# Fitting a helical minibinder to an S-phase kinase-associated protein 1-like target

A greasy surface with a polar rim poses two chemical problems. A binder must cover the nonpolar side chains closely enough to exclude water, and it must offer partners to any polar groups it buries along the way. The site considered here, on the S-phase kinase-associated protein 1-like protein from the pseudoobscura subgroup of fruit flies, posed both.

Target sequence: MQGIALESSDGEVFVVDVKVVNFSKVLRTMLQSSWLVDDGKPVVLSNITGAILRMVLDWIKYHQDDPQDTEAAEKSSELQEWDANFVNVDQDTLFKLIMAAYFLKIKGLVDVTCKAVANSIKGKTTAELREMFNLNEKNASA

Starting minibinder sequence: MKKLSKKKKKKLKKLEEEIEEQFEEAFEQVFKYFKFVFREMGVGKSDDEIEEIAEILMPIFMDSAQDQIERYIEKLEKIL

Predicted starting complex, target first:
Amino acid sequence: MQGIALESSDGEVFVVDVKVVNFSKVLRTMLQSSWLVDDGKPVVLSNITGAILRMVLDWIKYHQDDPQDTEAAEKSSELQEWDANFVNVDQDTLFKLIMAAYFLKIKGLVDVTCKAVANSIKGKTTAELREMFNLNEKNASA
Amino acid sequence: MKKLSKKKKKKLKKLEEEIEEQFEEAFEQVFKYFKFVFREMGVGKSDDEIEEIAEILMPIFMDSAQDQIERYIEKLEKIL
Repeated sequence: MQGIALESSDGEVFVVDVKVVNFSKVLRTMLQSSWLVDDGKPVVLSNITGAILRMVLDWIKYHQDDPQDTEAAEKSSELQEWDANFVNVDQDTLFKLIMAAYFLKIKGLVDVTCKAVANSIKGKTTAELREMFNLNEKNASA
Repeated sequence: MKKLSKKKKKKLKKLEEEIEEQFEEAFEQVFKYFKFVFREMGVGKSDDEIEEIAEILMPIFMDSAQDQIERYIEKLEKIL
């Protein structure tokens, strides 16, 4: 098994299977650059905390063993049960996860997290959404 | 934090601008992702309403990312 070391913005190190590059062009590119330097240092992800990176890697680990067509799952309007439980987190964590998925270019995770946002607001009017998120933004307005 | 030379401050300013551009691009793409997913899942009755819903979310999303932008810039200061 070819392993790579990733370091989060808060210094947590994760050793993962090189197969994670199959999910992330950014990680593939960073690994190629790290290979050229060959200094033994982990690939640093300065914009992703360890807590969020752990979630990203957990998602990849679950889906890397899928034998089915993942494009069909991405086109579904509903989340699989595991994905639904995975994104059952508070709003701030969910938004940070979206950002991490975007920066790492993990299309399936972006789709899953954006579907979670869509599910949380489905059936609400724009007036209801403004009221709901104004309450959630109380610290920003205070 | 270390005091930086004038040369390193100029280099840091360029890197900060590049990071800010990366985040601006990310926000544009997340806005498009929201609209795409909302359309696919039936959130919103029209393209205009879908866009309004996505516009309601973007400031919240941007506030959530603000700490990450600041942390990224601080890490670069330590490297320089």

All structures and binding outcomes described here were predicted computationally, and none was measured in an experiment.

The 80-residue binder presented two helices joined by a loop. Helix 1 ran along the target from Phe103 to Lys122, while helix 2 reached from target Thr126 and Phe133, past Phe95, to a polar loop bearing Ser46 and Asn47. Each variant was built on the current lead, the best design up to that point, and compared with it.

## Along helix 2

With Y72N, predicted binding came out weaker than for the starting design. Binder Tyr72 had rested against target Asn47, whereas the shorter asparagine only grazed Ser46 and Asn47. Losing the ring's reach was the likely cost, and the mutation was set aside.

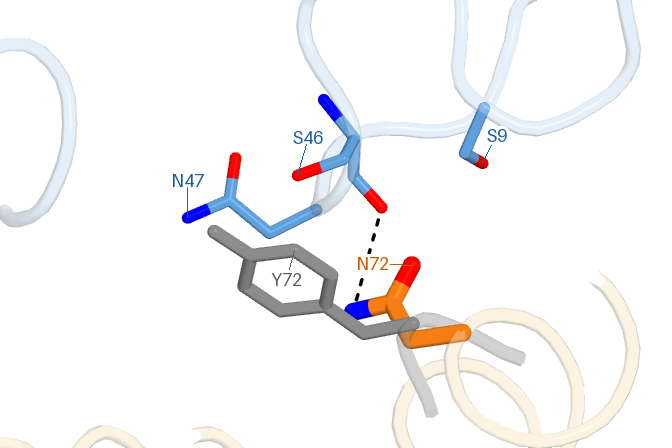
Y72N beside target Ser9, Ser46 and Asn47, with the old side chain in gray, the new one in orange and target residues in blue. These views use one predicted model apiece and draw its polar contacts as dashes; a bond that most other predictions lack is treated as absent in the text.

Carrying S64A, the modelled complex appeared less stable than the current lead. Binder Ser64 had hydrogen-bonded to target Asp92 and lain against Phe95. Alanine made only glancing contacts, suggesting that the hydroxyl helped fix this part of the helix. Binder Glu52 also lost its packing against target Arg130.

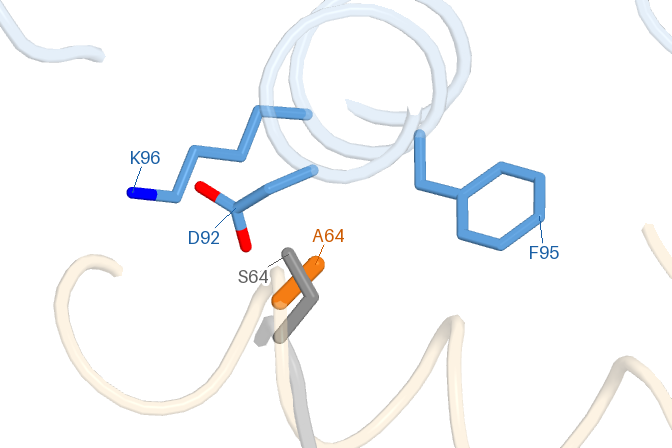
S64A beside target Asp92, Phe95 and Lys96.

Once L57A was made, the predicted interaction was severely undermined. Binder Leu57 had pressed against target Phe133, but the variant could not be placed reliably, so its contacts were unknown. Trimming leucine to a methyl group plausibly left a hollow in the nonpolar interface.

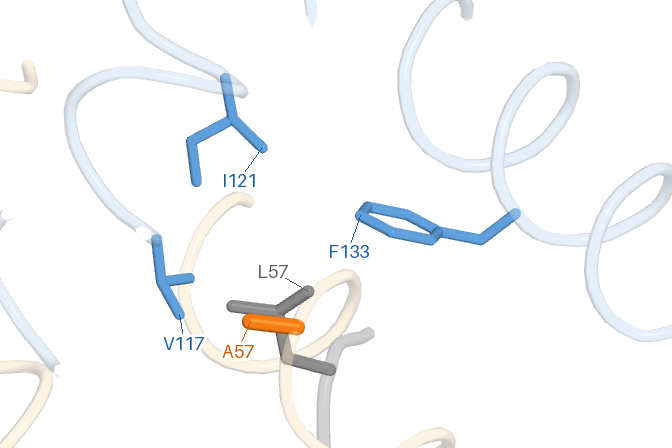
L57A overlaid on the earlier design's pose, with target Val117, Ile121 and Phe133.

The I60A+Y72N variant was classified as affinity-enhancing in the prediction and became the current lead. Binder Ile60 had touched target Phe95 and Phe133, and alanine kept only Phe133. Binder Asn72 now hydrogen-bonded to target Asn47. On helix 1, Gln22 gained a hydrogen bond to that same asparagine and contact with target Phe103, while binder Phe23 also reached Asn47. Because Y72N alone had been unfavorable, I60A made the difference in this background, perhaps by letting the helices settle differently. It was never tested with tyrosine at position 72.

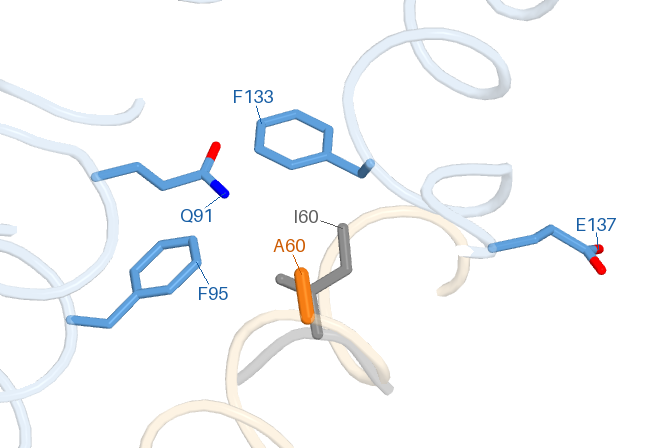
I60A among target Gln91, Phe95, Phe133 and Glu137.

## The nonpolar face around target Met99 and Phe133

Computed against the new lead, Q22L+L57K was strongly negative for binding. No dependable pose emerged. Leucine could not reproduce the side-chain hydrogen bond from binder Gln22 to target Asn47, and lysine brought a charge to the position that had covered target Phe133. Either change could have been responsible.

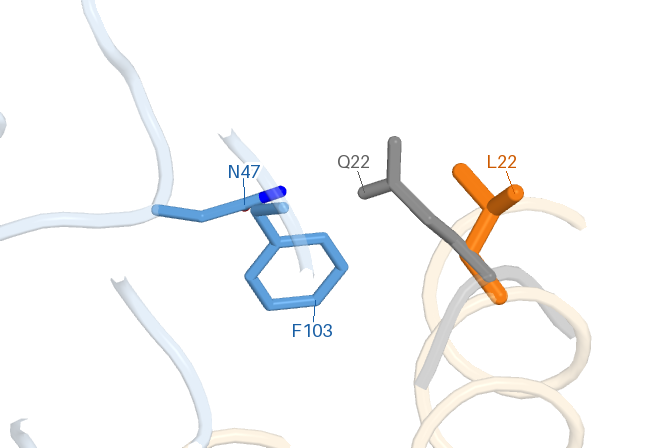
Q22L overlaid on the earlier design's pose, with target Asn47 and Phe103.

With A26V+F27L, both on helix 1, binding was predicted to be weaker than for the current lead. Binder Val26 met target Met99, Tyr102 and Phe103 as alanine had, but Leu27 lost the phenylalanine's contact with Met99. Helix 2 gained some packing while losing hydrogen bonds to target Asn47 and the Asp92 backbone. Aromatic rings pair well with methionine, so the missing ring may have mattered, although crowding by valine could not be excluded.

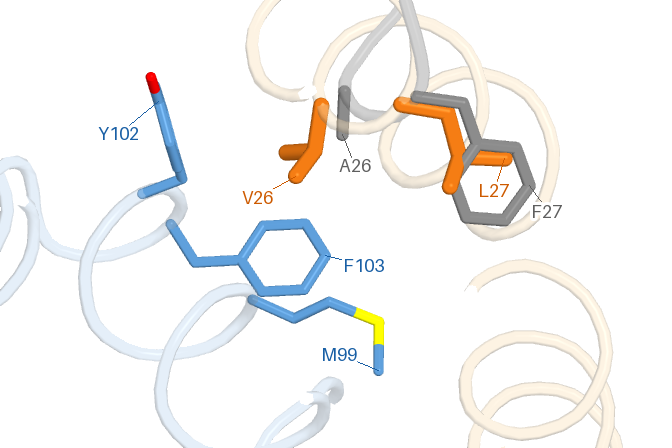
A26V+F27L against target Met99, Tyr102 and Phe103.

Carrying F61W on helix 2, the complex appeared far less stable in the model. Binder Phe61 had nestled among target Phe95, Ile98 and Met99. Tryptophan lost Ile98, and contacts from binder Ser64 to target Phe95 and binder Gln22 to target Phe103 also disappeared. The larger ring probably fitted poorly and displaced its neighbors.

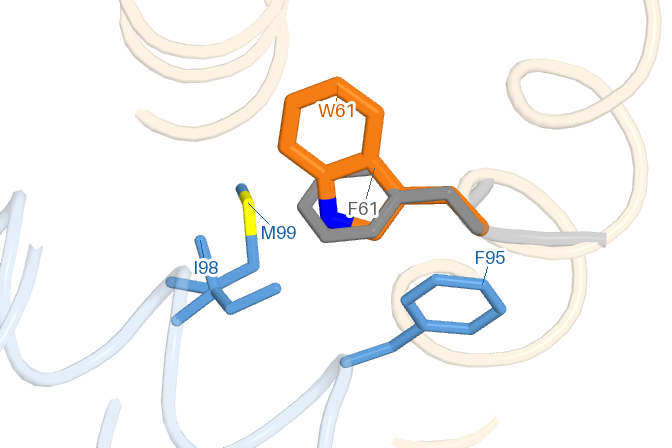
F61W among target Phe95, Ile98 and Met99.

Once F27W+A60V was introduced, the computed interaction was greatly weakened. Binder Phe27 had faced target Met99, and Ala60 had faced target Phe133. Both mutations added bulk, but without a trustworthy model of the complex, crowding at either site remained a conjecture.

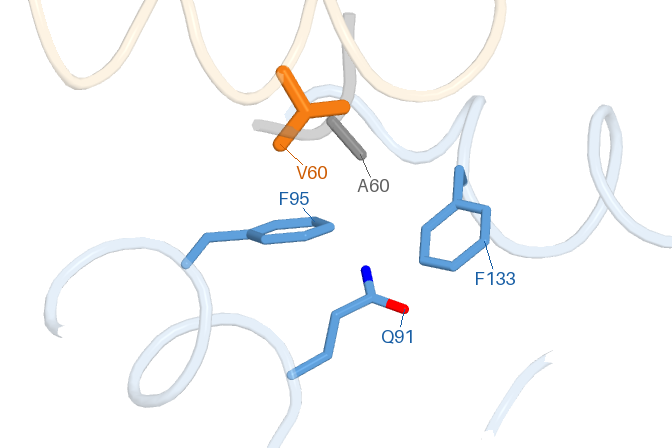
A60V near target Gln91, Phe95 and Phe133.

## The two ends of the interface

Against the current lead, Q68N+R71Y was computed to be negative for binding. On helix 2, shortening Gln68 reduced its packing against target Asn47 to a faint touch. Binder Arg71 had only brushed target Ser9 and Thr49, and tyrosine found no lasting partner. Binder Lys75 also lost a hydrogen bond to the Ser9 backbone. Long, flexible polar side chains seemed better suited to these loops.

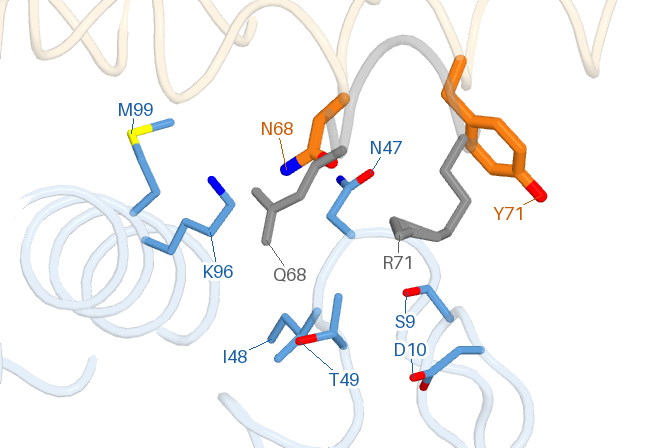
Q68N+R71Y near target Ser9, Asp10, Asn47 and Thr49.

With A26Q+M41Q, predicted binding came out far weaker. Both helix 1 positions had supplied nonpolar contacts, Ala26 around target Met99 and Met41 against target Ser77, Lys115 and Ala118. Gln26 traded its packing for a hydrogen bond to the Met99 backbone. Gln41 kept methionine's partners and added bonds to the backbone of target Ser76 and Ser77, but binder Gln22 and Phe23 let go of target Asn47. Burying an amide strips away its water, a cost that the new bonds may not have repaid.

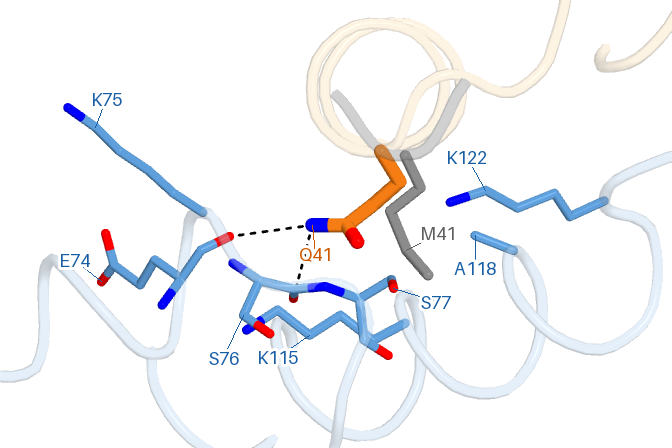
M41Q near target Ser76, Ser77, Lys115, Ala118 and Lys122.

Carrying V43I in the binder's loop, the modelled complex appeared about as stable as the current lead. Isoleucine touched target Ala118, Ile121 and Lys122 just as valine had, although the backbone hydrogen bond between binder Met41 and Lys122 was lost. The extra carbon offered no evident advantage, and valine was retained.

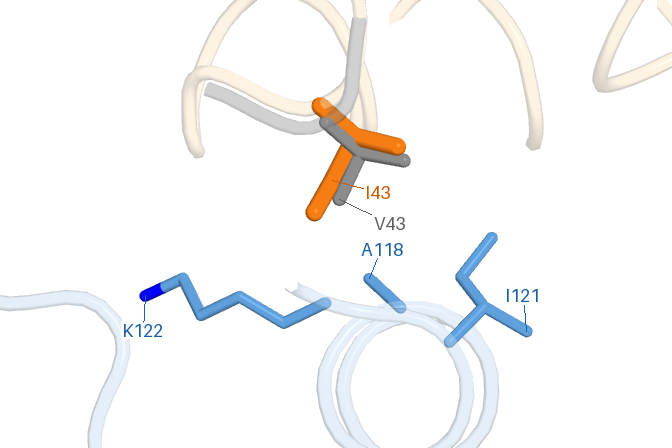
V43I beside target Ala118, Ile121 and Lys122.

## The aromatic patches at target Phe95, Phe103 and Phe133

Once F23M+L57P was made, the predicted interaction was undermined. Binder Phe23 had covered target Asn47, Met99 and Phe103, whereas methionine merely skimmed Met99. Binder Pro57 kept target Phe133 and reached Ile121, though proline tends to distort helices. The loss was milder than with alanine or lysine at position 57, possibly because some nonpolar packing survived, but it could not be divided between the two mutations.

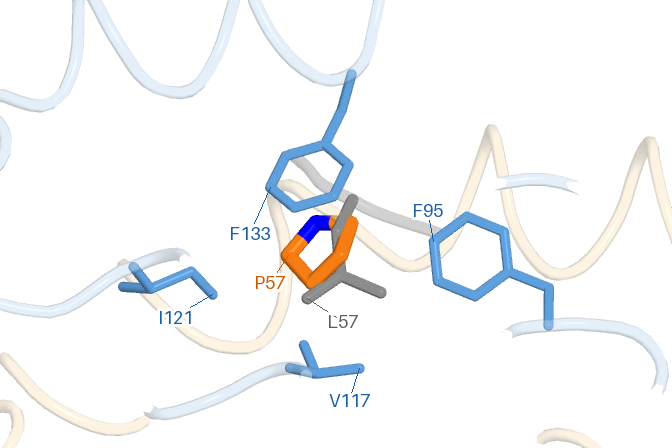
L57P among target Phe95, Val117, Ile121 and Phe133.

The F23W variant was predicted to be affinity-enhancing and became the current lead, retaining I60A+Y72N. Tryptophan met the same target residues as phenylalanine: Asn47, Met99 and Phe103. Binder Asn72 gained a hydrogen bond to target Ser46, and binder Gln68 reached target Lys96. In exchange, binder Gln22 released Asn47 and Phe103, and binder Ala26 released Met99. The broader ring may have better covered this boundary between polar and nonpolar surface.

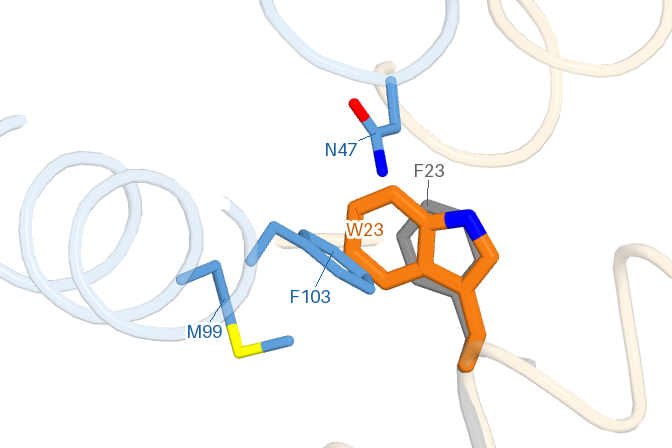
F23W against target Asn47, Met99 and Phe103.

Computed against this lead, F61V was roughly flat for binding and was not kept. Valine held target Phe95 but lost Ile98 and Met99, and binder Leu57 slipped off target Phe95 and Val117. New contacts from binder Val30 to Met99 and binder Ala60 to Phe95 may have compensated. Position 61 seemed to tolerate shrinking better than enlargement, although the two were tested in different leads.

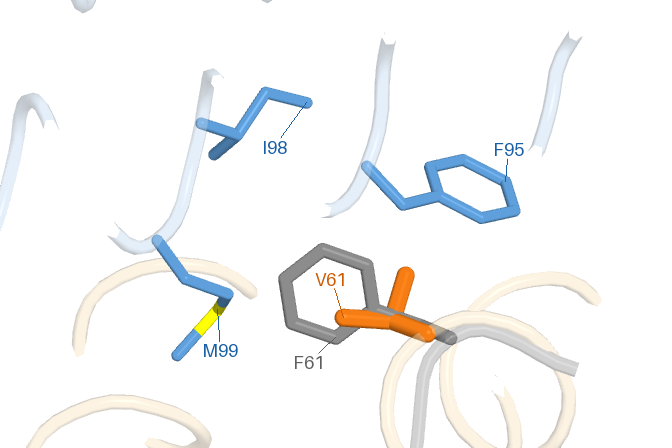
F61V among target Phe95, Ile98 and Met99.

## The flanks of the binder helices

With Q29L+Y33K on helix 1, modelled binding came out weaker than for the current lead. Binder Leu29 kept glutamine's contact with target Tyr102 and added a backbone hydrogen bond. Binder Lys33 kept tyrosine's partners, target Val110 and Cys114, while adding Tyr102 and a salt bridge to Asp111. These local gains did not explain the result. Packing lost elsewhere, at binder Ala26 and Leu57, may have contributed.

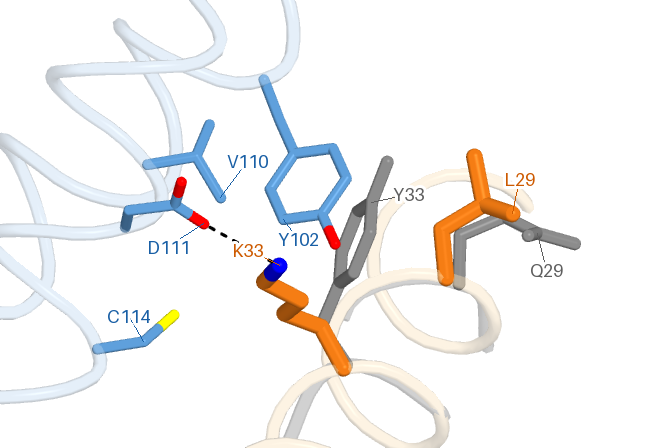
Q29L+Y33K beside target Tyr102, Val110, Asp111 and Cys114.

Carrying I50V, the complex was predicted to be about as stable as the current lead. Neither side chain at this helix 2 position engaged the target consistently, which fitted the neutral result, and isoleucine stayed.

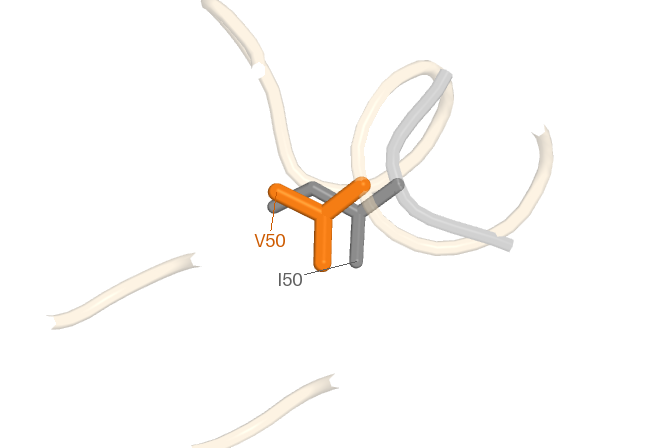
I50V, with no target residue near enough to be drawn.

## What the target asks of a binder

The best design overall carried F23W+I60A+Y72N. Its predicted binding was far better than that of the starting design, and its interface was modelled with confidence.

Final sequence: MKKLSKKKKKKLKKLEEEIEEQWEEAFEQVFKYFKFVFREMGVGKSDDEIEEIAEILMPAFMDSAQDQIERNIEKLEKIL

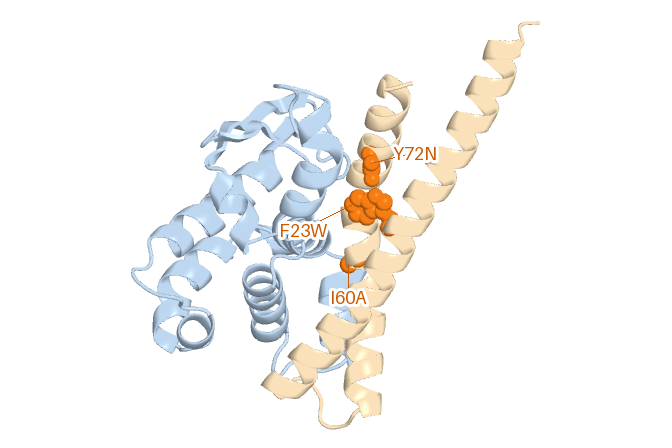
The whole final complex, with the target in pale blue, the binder in pale orange and the F23W+I60A+Y72N side chains as orange spheres.

The predictions favored a closely fitted nonpolar face on the binder: tryptophan at 23 over target Met99 and Phe103, leucine at 57 against target Phe133, and a small alanine at 60. Phenylalanine or valine served at 61. Binder Ala26, Phe27, Tyr33 and Met41 seemed best retained, though each was changed only alongside another mutation. Binder Val30, Phe34, Val37, Phe38, Ile53 and Ile56 extended the modelled face but were never varied.

At the rim, the predictions favored polar partners, with binder Ser64 bonded to target Asp92, long polar side chains at 68 and 71, and Asn72 at the target's Ser46 and Asn47 loop when accompanied by Ala60. They disfavored alanine at 57 or 64, tryptophan at 61, and variants that put charges or amides into the nonpolar face, even when these formed new hydrogen bonds or a salt bridge.